Engineer: The target is a transposase family protein from Paenibacillus: MFAVNFNEGQLEQLLHIPEPWYIDQVSFNLELNQLDVYVKFRKRALFTCSDCGATHQPVKDIVDRDRTWRHLNFFEYPCYIHAELPRTDCGSCNRMMRVNVPWALDKPKHY

The starting design is a nanobody of 120 residues: QVQLQESGGGLVQPGGSLRLSCAASGSISNILLVGWYRQAPGKQREQVATILFNFNENYADSVKGRFTISRDNAKNTVYLQMNSLKPEDTAVYYCNAKLITSSNALGESWGQGTQVTVSS

Folding the sequences together gives this model.
Amino acid sequence: MFAVNFNEGQLEQLLHIPEPWYIDQVSFNLELNQLDVYVKFRKRALFTCSDCGATHQPVKDIVDRDRTWRHLNFFEYPCYIHAELPRTDCGSCNRMMRVNVPWALDKPKHY
Amino acid sequence: QVQLQESGGGLVQPGGSLRLSCAASGSISNILLVGWYRQAPGKQREQVATILFNFNENYADSVKGRFTISRDNAKNTVYLQMNSLKPEDTAVYYCNAKLITSSNALGESWGQGTQVTVSS
């Protein structure tokens, strides 16, 4: 069957979108010839503090902006990942820090 | 390992309709999107319509409102319904599938094409 049984987990792996992030929506814009992937994180997600490296830090708030990353190619198409970024309130260093996103740290760019 | 077979092309008068079919066989479980392309003699191949695994549909401006892409998952077939056909729609129409292979690499398959001719 055409993509009916497609596991979004495979797309998440291909695009390097690991837990606690997940794909919420995918759309394709034929005029711009681009793929847009919208990701979210799970409720009660825990992150690593981007400053000091302390693990399992809870989300304090969500940075009120729509972030877009433009470095992933999907075949011949530019691929854009869209997300709202959380900040952690780190219990170790007492700083509020935006999290680092997995898909901007290291590729795969192979699709 | 995915084979695509187009059918439904032919000769039709301006204003007429045709329905193209793209039947898929082989290892089809990981097809991410299917697209219809066309190529007229002496021109570059162009995208006409796409359908994603989540049923998101997109169309070139030149065919919006006249062409409809759809799929029948039970038959492993994607369709292109072409209405209000014009002489400028004359081309060979190709089906293309983009997929993730069993080795987690990107794969692509093309059909052999079906001729559509719009002429009085």
């Amino acid at each position: 069957m055409f993509a009916v049984n497609f596991n979004e987990g495979q797309l998440e792996q291909l695009l390097h979108i690991p837990e606690p992030w997940y794909i919420d929506q995918v759309s394709f814009n034929l005029e711009l010839n681009q793929l847009d992937v919208y990701v979210k994180f799970r409720k009660r997600a825990l992150f690593t503090c981007s400053d000091c490296g302390a693990t399992h830090q809870p989300v304090k708030d969500i940075v009120d902006r729509d972030r877009t990353w433009r470095h992933l190619n999907f075949f011949e198409y530019p691929c854009y990942i869209h997300a709202e970024l959380p900040r952690t309130d780190c219990g170790s260093c007492n700083r509020m820090m935006r999290v680092n996103v997995p898909w901007a740290l290291d590729k795969p760019k192979h699709y | 390992q995915v084979q695509l077979q187009e059918s439904g092309g032919g000769l039709v008068q301006p204003g007429g309709s045709l329905r193209l079919s793209c039947a898929a066989s082989g290892s089809i479980s990981n097809i991410l999107l299917v697209g219809w392309y066309r190529q007229a003699p002496g021109k570059q191949r162009e995208q006409v319509a796409t359908i994603l695994f989540n049923f998101n549909e997109n169309y070139a401006d030149s065919v919006k409102g006249r062409f409809t892409i759809s799929r029948d998952n039970a038959k492993n077939t994607v369709y292109l319904q072409m209405n209000s056909l014009k002489p400028e729609d004359t081309a060979v129409y190709y089906c293309n599938a983009k997929l993730i292979t069993s080795s987690n690499a990107l794969g692509e398959s093309w059909g052999q094409g079906t001729q559509v001719t719009v002429s009085s």

How does it sit on the target?

Analyst: It has no reliably predicted placement. All the structures and binding outcomes here are computed, and none comes from an assay. Residues are numbered sequentially along each chain, not by an antibody scheme.

Engineer: What does S29N do in the binder's CDR1?

Analyst: With the placement unsettled, Ser29 has no identifiable partner. Predicted binding stays about the same, and the asparagine variant is no easier to place, so the starting design remains the parent sequence.

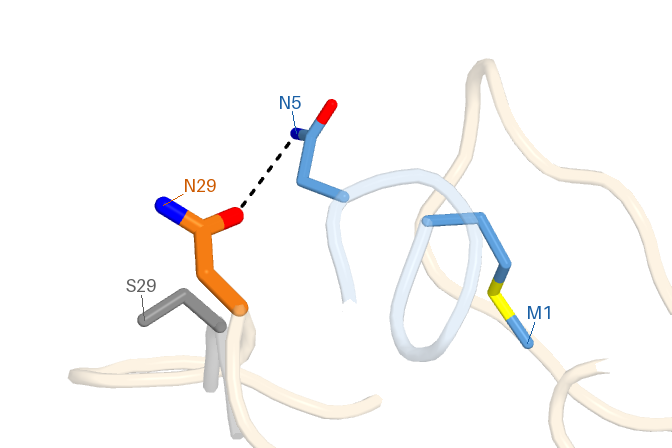
S29N is shown with target Met1 and Asn5, the old side chain in gray, the new one in orange and target residues in blue. Throughout, dashed lines are the polar contacts of just the one model drawn; the discussion ignores those that don't recur across predictions.

Engineer: And L33F, in the same loop?

Analyst: Leu33 has no dependable contacts either. The variant is predicted to bind about as tightly as the parent sequence and is not kept. An aromatic ring here leaves the orientation uncertain.

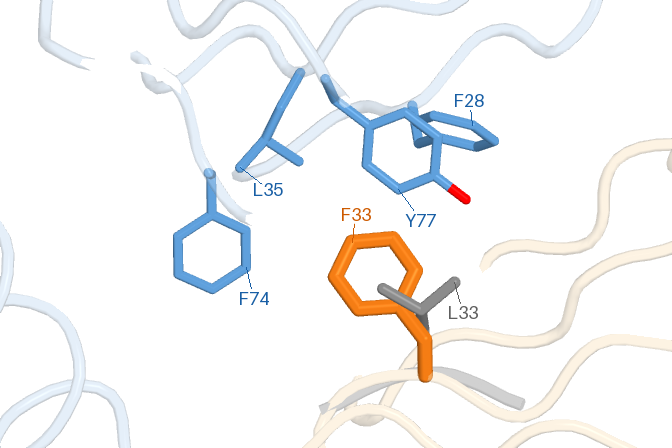
L33F is shown with target Phe28, Leu35, Phe74 and Tyr77.

Engineer: What about L99I in CDR3?

Analyst: What Leu99 touches is unknown. Predicted binding is essentially unchanged, so leucine stays. Shifting the side chain's branch point does not settle the complex.

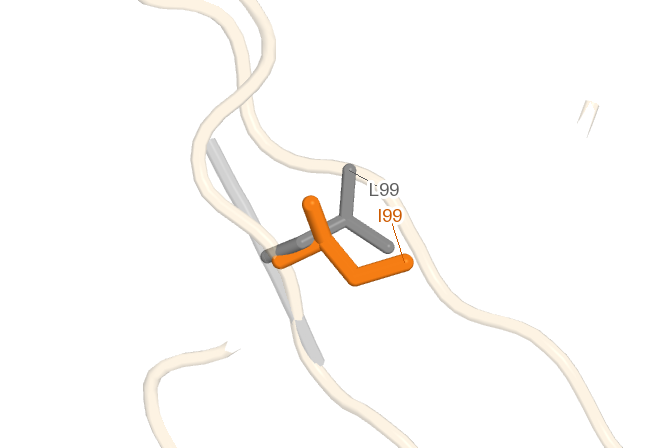
L99I is shown with no target residue near enough to draw.

Engineer: How does F53E fare in CDR2?

Analyst: Phe53 cannot be assigned partners. This variant is predicted to bind more weakly and is dropped. Trading an aromatic ring for a charge may remove useful hydrophobic surface, but there is no trustworthy structure to confirm that.

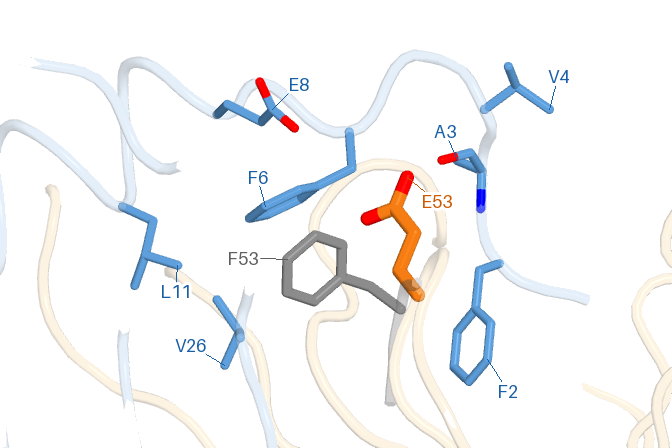
F53E is shown with target residues including Phe6, Glu8, Leu11 and Val26.

Engineer: What happens with I28W in CDR1?

Analyst: Ile28 has no defined position against the target. Modelled binding hardly moves. The tryptophan rests against target Met1, but that contact at the chain's end brings no evident benefit, and isoleucine stays.

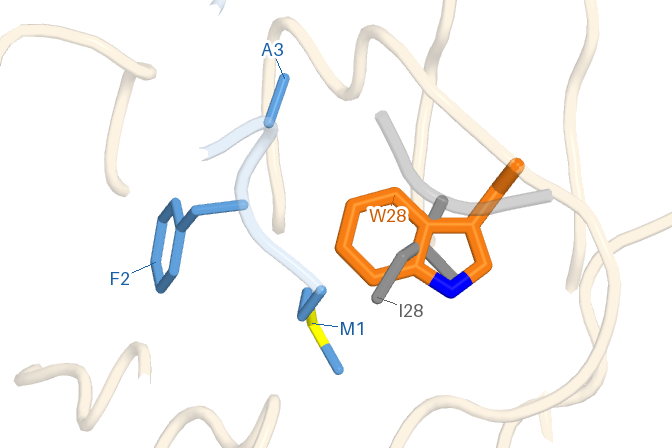
I28W is shown with target Met1, Phe2 and Ala3.

Engineer: And V34I, also in CDR1?

Analyst: Val34's contacts are unresolved. The variant is predicted to bind no more tightly or weakly. Its placement is still uncertain with the extra carbon, and the parent sequence stands.

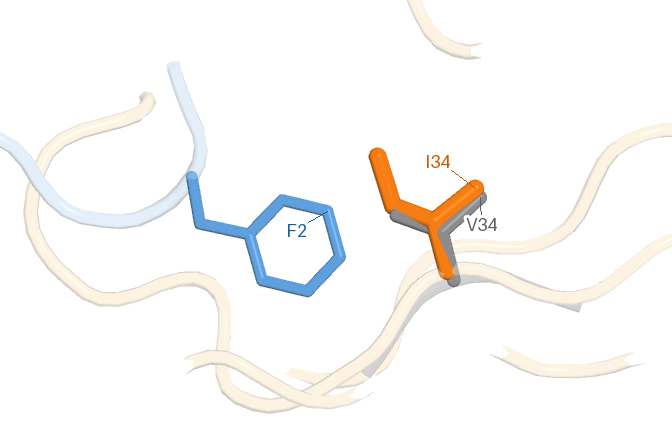
V34I is shown with target Phe2.

Engineer: What does F53Y do?

Analyst: Phe53, as before, has no established partners. This variant is predicted to bind far more tightly and becomes the parent sequence. Tyr53 lies against target Phe6, Glu8 and Val26, and hydrogen bonds to Glu8. Tyrosine keeps the ring and adds a hydroxyl, which probably suits a hydrophobic patch with an acidic edge and helps fix the binder's orientation. Glutamate offered neither the ring nor a donor for that acid.

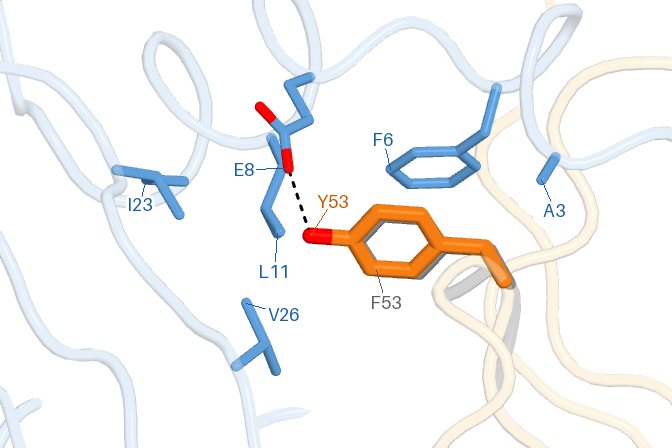
F53Y is shown with target residues including Phe6, Glu8, Leu11 and Val26.

Engineer: With Tyr53 in place, what about N58S in CDR2?

Analyst: Asn58 hydrogen bonds to the backbone of target Phe28 and touches target Phe28 and Leu30. The prediction is tighter binding, so serine is carried forward. Ser58 keeps the hydrogen bond and the Phe28 contact but lets go of Leu30, while binder Asn76 in the framework now meets target Phe2. A shorter polar side chain may make the same bond while letting the surfaces fit together better.

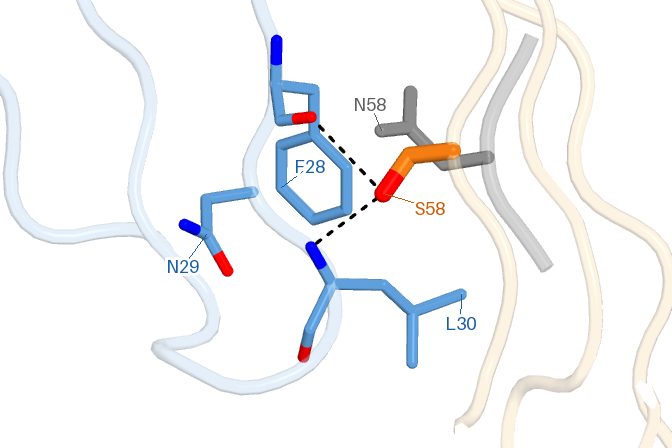
N58S is shown with target Phe28, Asn29 and Leu30.

Engineer: How about L52I in that loop?

Analyst: Leu52 lies along the target strand at Val26, Ser27 and Phe28. Predicted affinity is much the same, so leucine is retained. Ile52 keeps Val26 and Ser27 but loses Phe28. Elsewhere, target Phe2 exchanges binder Asn76 and Val78 for Ile51, binder Ala24 reaches target Met1, and binder Gln47 hydrogen bonds to target Tyr77. The gains and losses may cancel.

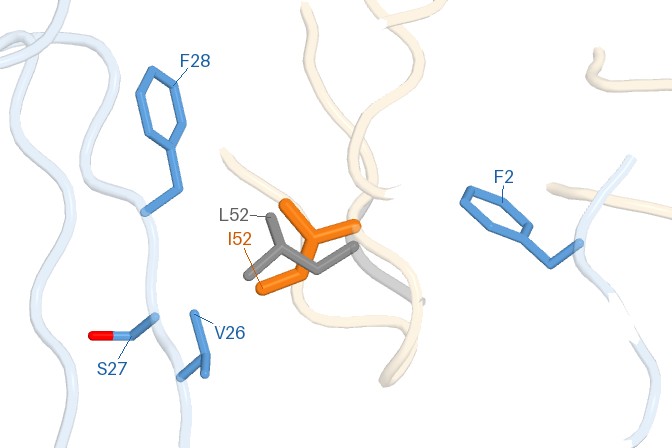
L52I is shown with target Phe2, Val26, Ser27 and Phe28.

Engineer: What comes of N30R in CDR1?

Analyst: Asn30 sits against target Phe6 and Asn7 and hydrogen bonds to target Gln10. With arginine, the design is predicted to bind more weakly, and asparagine stays. Arg30 still bonds to Gln10 but gives up the packing, and binder Thr101 and Asn104 lose their own hydrogen bonds to Gln10. The long side chain probably disturbs a compact polar network, and new contacts from binder Ser29 and Ser58 apparently do not compensate.

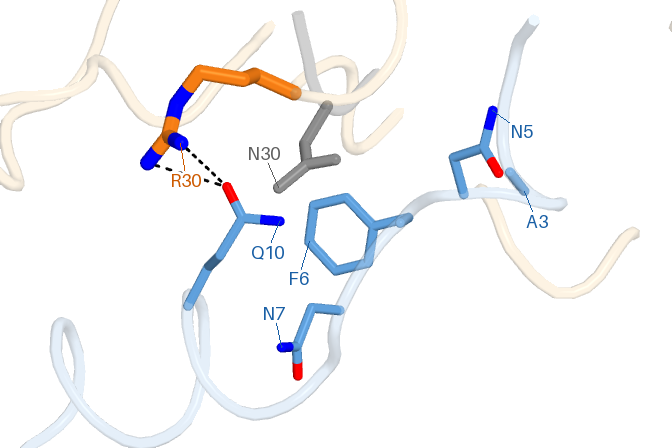
N30R is shown with target residues including Phe6, Asn7 and Gln10.

Engineer: And L32I, further along CDR1?

Analyst: Leu32 touches target Phe6 and Phe74. There is no appreciable change in predicted binding, and the substitution is not adopted. Ile32 meets the same rings, as seems reasonable for a hydrophobic side chain of equal size.

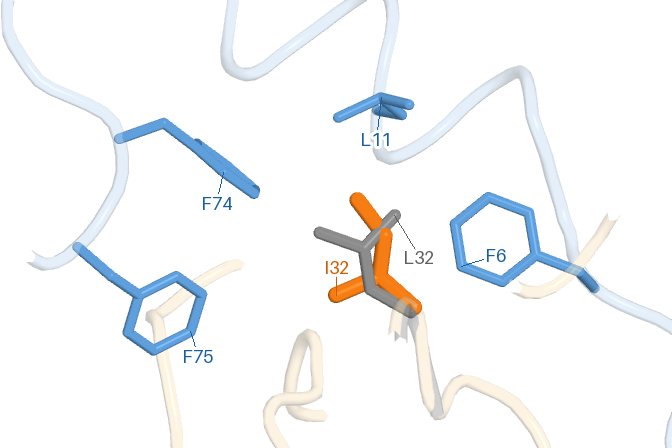
L32I is shown with target Phe6, Leu11, Phe74 and Phe75.

Engineer: What does G107S do in CDR3?

Analyst: Gly107 only grazes target Phe75. The variant is predicted to bind about as well as the parent sequence, which stays as it is. Serine also just brushes that ring, so the position seems peripheral. A hydrogen bond appears between binder Tyr37 and target Glu76, with no clear benefit.

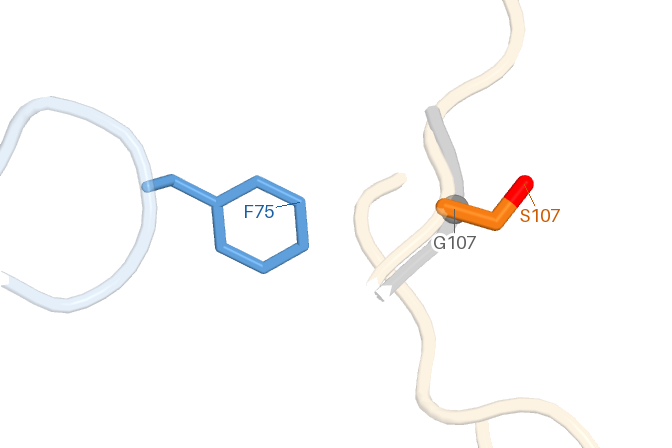
G107S is shown with target Phe75.

Engineer: What about L32F?

Analyst: The starting point is again Leu32 against target Phe6 and Phe74. With phenylalanine the nanobody is predicted to bind more tightly, and this becomes the parent sequence. Phe32 keeps those partners and also reaches target Leu11, Leu35 and Phe75, while binder Tyr53 gains contact with Leu11. The larger ring likely fills a hydrophobic pocket that leucine and isoleucine only partly occupy.

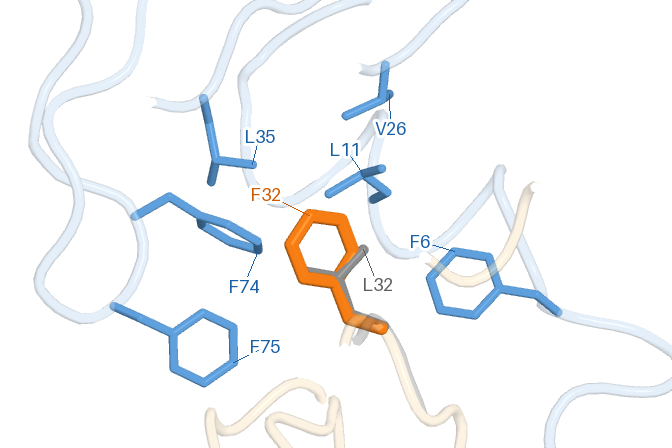
L32F is shown with target Phe6, Leu11, Val26, Leu35, Phe74 and Phe75.

Engineer: And F32T at that position?

Analyst: Phe32 is nestled among target Phe6, Leu11, Leu35, Phe74 and Phe75. Far weaker binding is predicted for threonine, so phenylalanine stays. Thr32 touches only Phe6. Binder Asn30 also loses its hydrogen bonds to target Asn7 and Gln10, and binder Leu52 leaves target Val26. New hydrogen bonds form, including backbone pairings with target Ala3 and Val4, but they probably cannot offset leaving the pocket to a small, polar side chain.

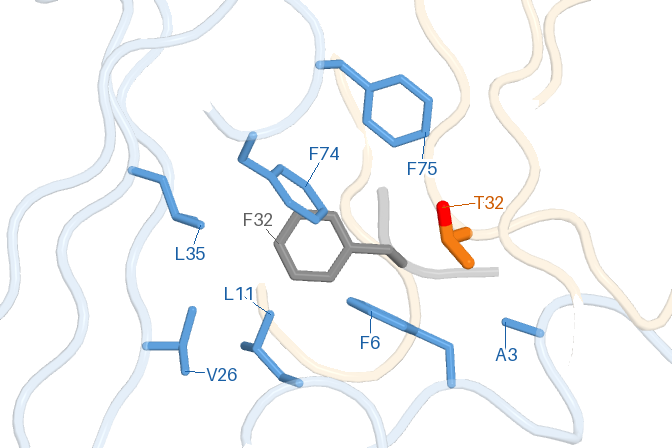
F32T is shown with target residues including Phe6, Leu11, Leu35, Phe74 and Phe75.

Engineer: How does Y53D compare?

Analyst: Tyr53 now contacts target Phe6, Glu8, Leu11 and Val26, with its hydrogen bond to Glu8. The variant is predicted to bind far more weakly and is set aside. Asp53 retains only Phe6. Binder Phe32 loses target Leu11, and binder Asn30 again loses its hydrogen bonds, although binder Ser58 and Asn73 pick up contacts elsewhere. The likely causes are the missing ring and a negative charge near target Glu8, which would also fit the earlier glutamate result.

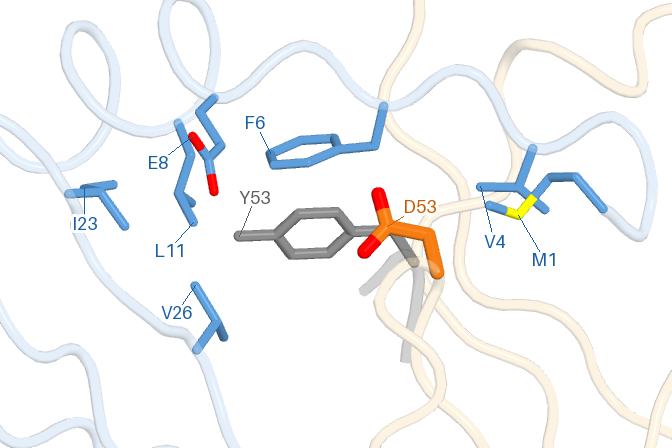
Y53D is shown with target residues including Phe6, Glu8, Leu11 and Val26.

Engineer: What happens with I28Y in CDR1?

Analyst: Ile28 makes no consistent contact with the target. Predicted binding is about level, and isoleucine is kept. Tyr28 reaches target Met1 and Ala3. As with tryptophan, touching the tip of the chain seems to add little, perhaps because that segment is flexible.

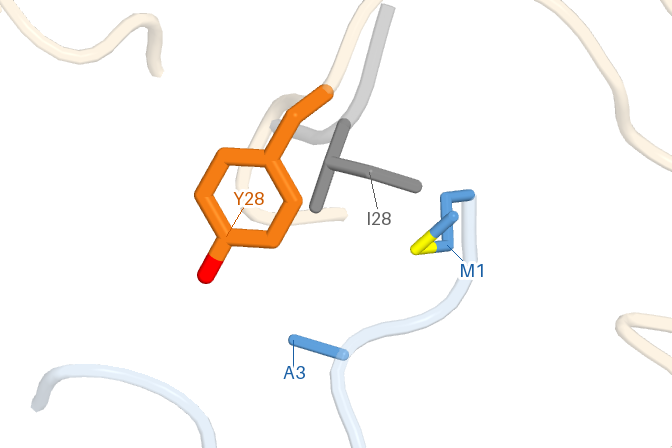
I28Y is shown with target Met1 and Ala3.

Engineer: Where does that leave the design?

Analyst: The best design is F53Y+N58S+L32F: QVQLQESGGGLVQPGGSLRLSCAASGSISNIFLVGWYRQAPGKQREQVATILYNFNESYADSVKGRFTISRDNAKNTVYLQMNSLKPEDTAVYYCNAKLITSSNALGESWGQGTQVTVSS

It is predicted to bind far more tightly than the starting design, and its interface is modelled with confidence.

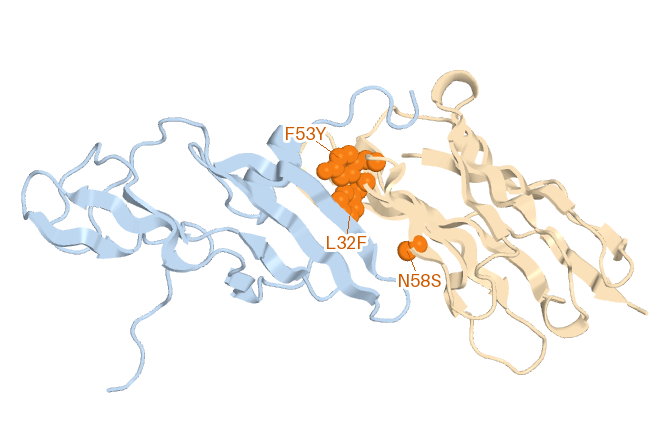
The whole final complex is shown with the target in pale blue, the binder in pale orange and the side chains changed by F53Y+N58S+L32F as orange spheres.

Engineer: What does this target want from a binder?

Analyst: The predictions favor aromatic side chains on the hydrophobic surface around target Phe6 and Leu11. Binder position 32 does best with phenylalanine, which extends to target Leu35, Phe74 and Phe75. Position 53 does best with tyrosine, which combines packing with a hydrogen bond to target Glu8.

Around that core, they favor compact polar residues: binder Asn30 beside target Asn7 and Gln10, and binder Ser58 at the backbone of target Phe28. In the modelled CDR3, Ile100 also covers target Phe6, Leu11 and Leu14, and binder Lys98 forms a salt bridge with target Glu76, though no variant tests either position.

The predictions argue against an acid at binder position 53, a small polar residue at 32 and arginine at 30. Swapping leucine for isoleucine, or adding rings that reach only the target's N-terminal tip, is expected to gain little.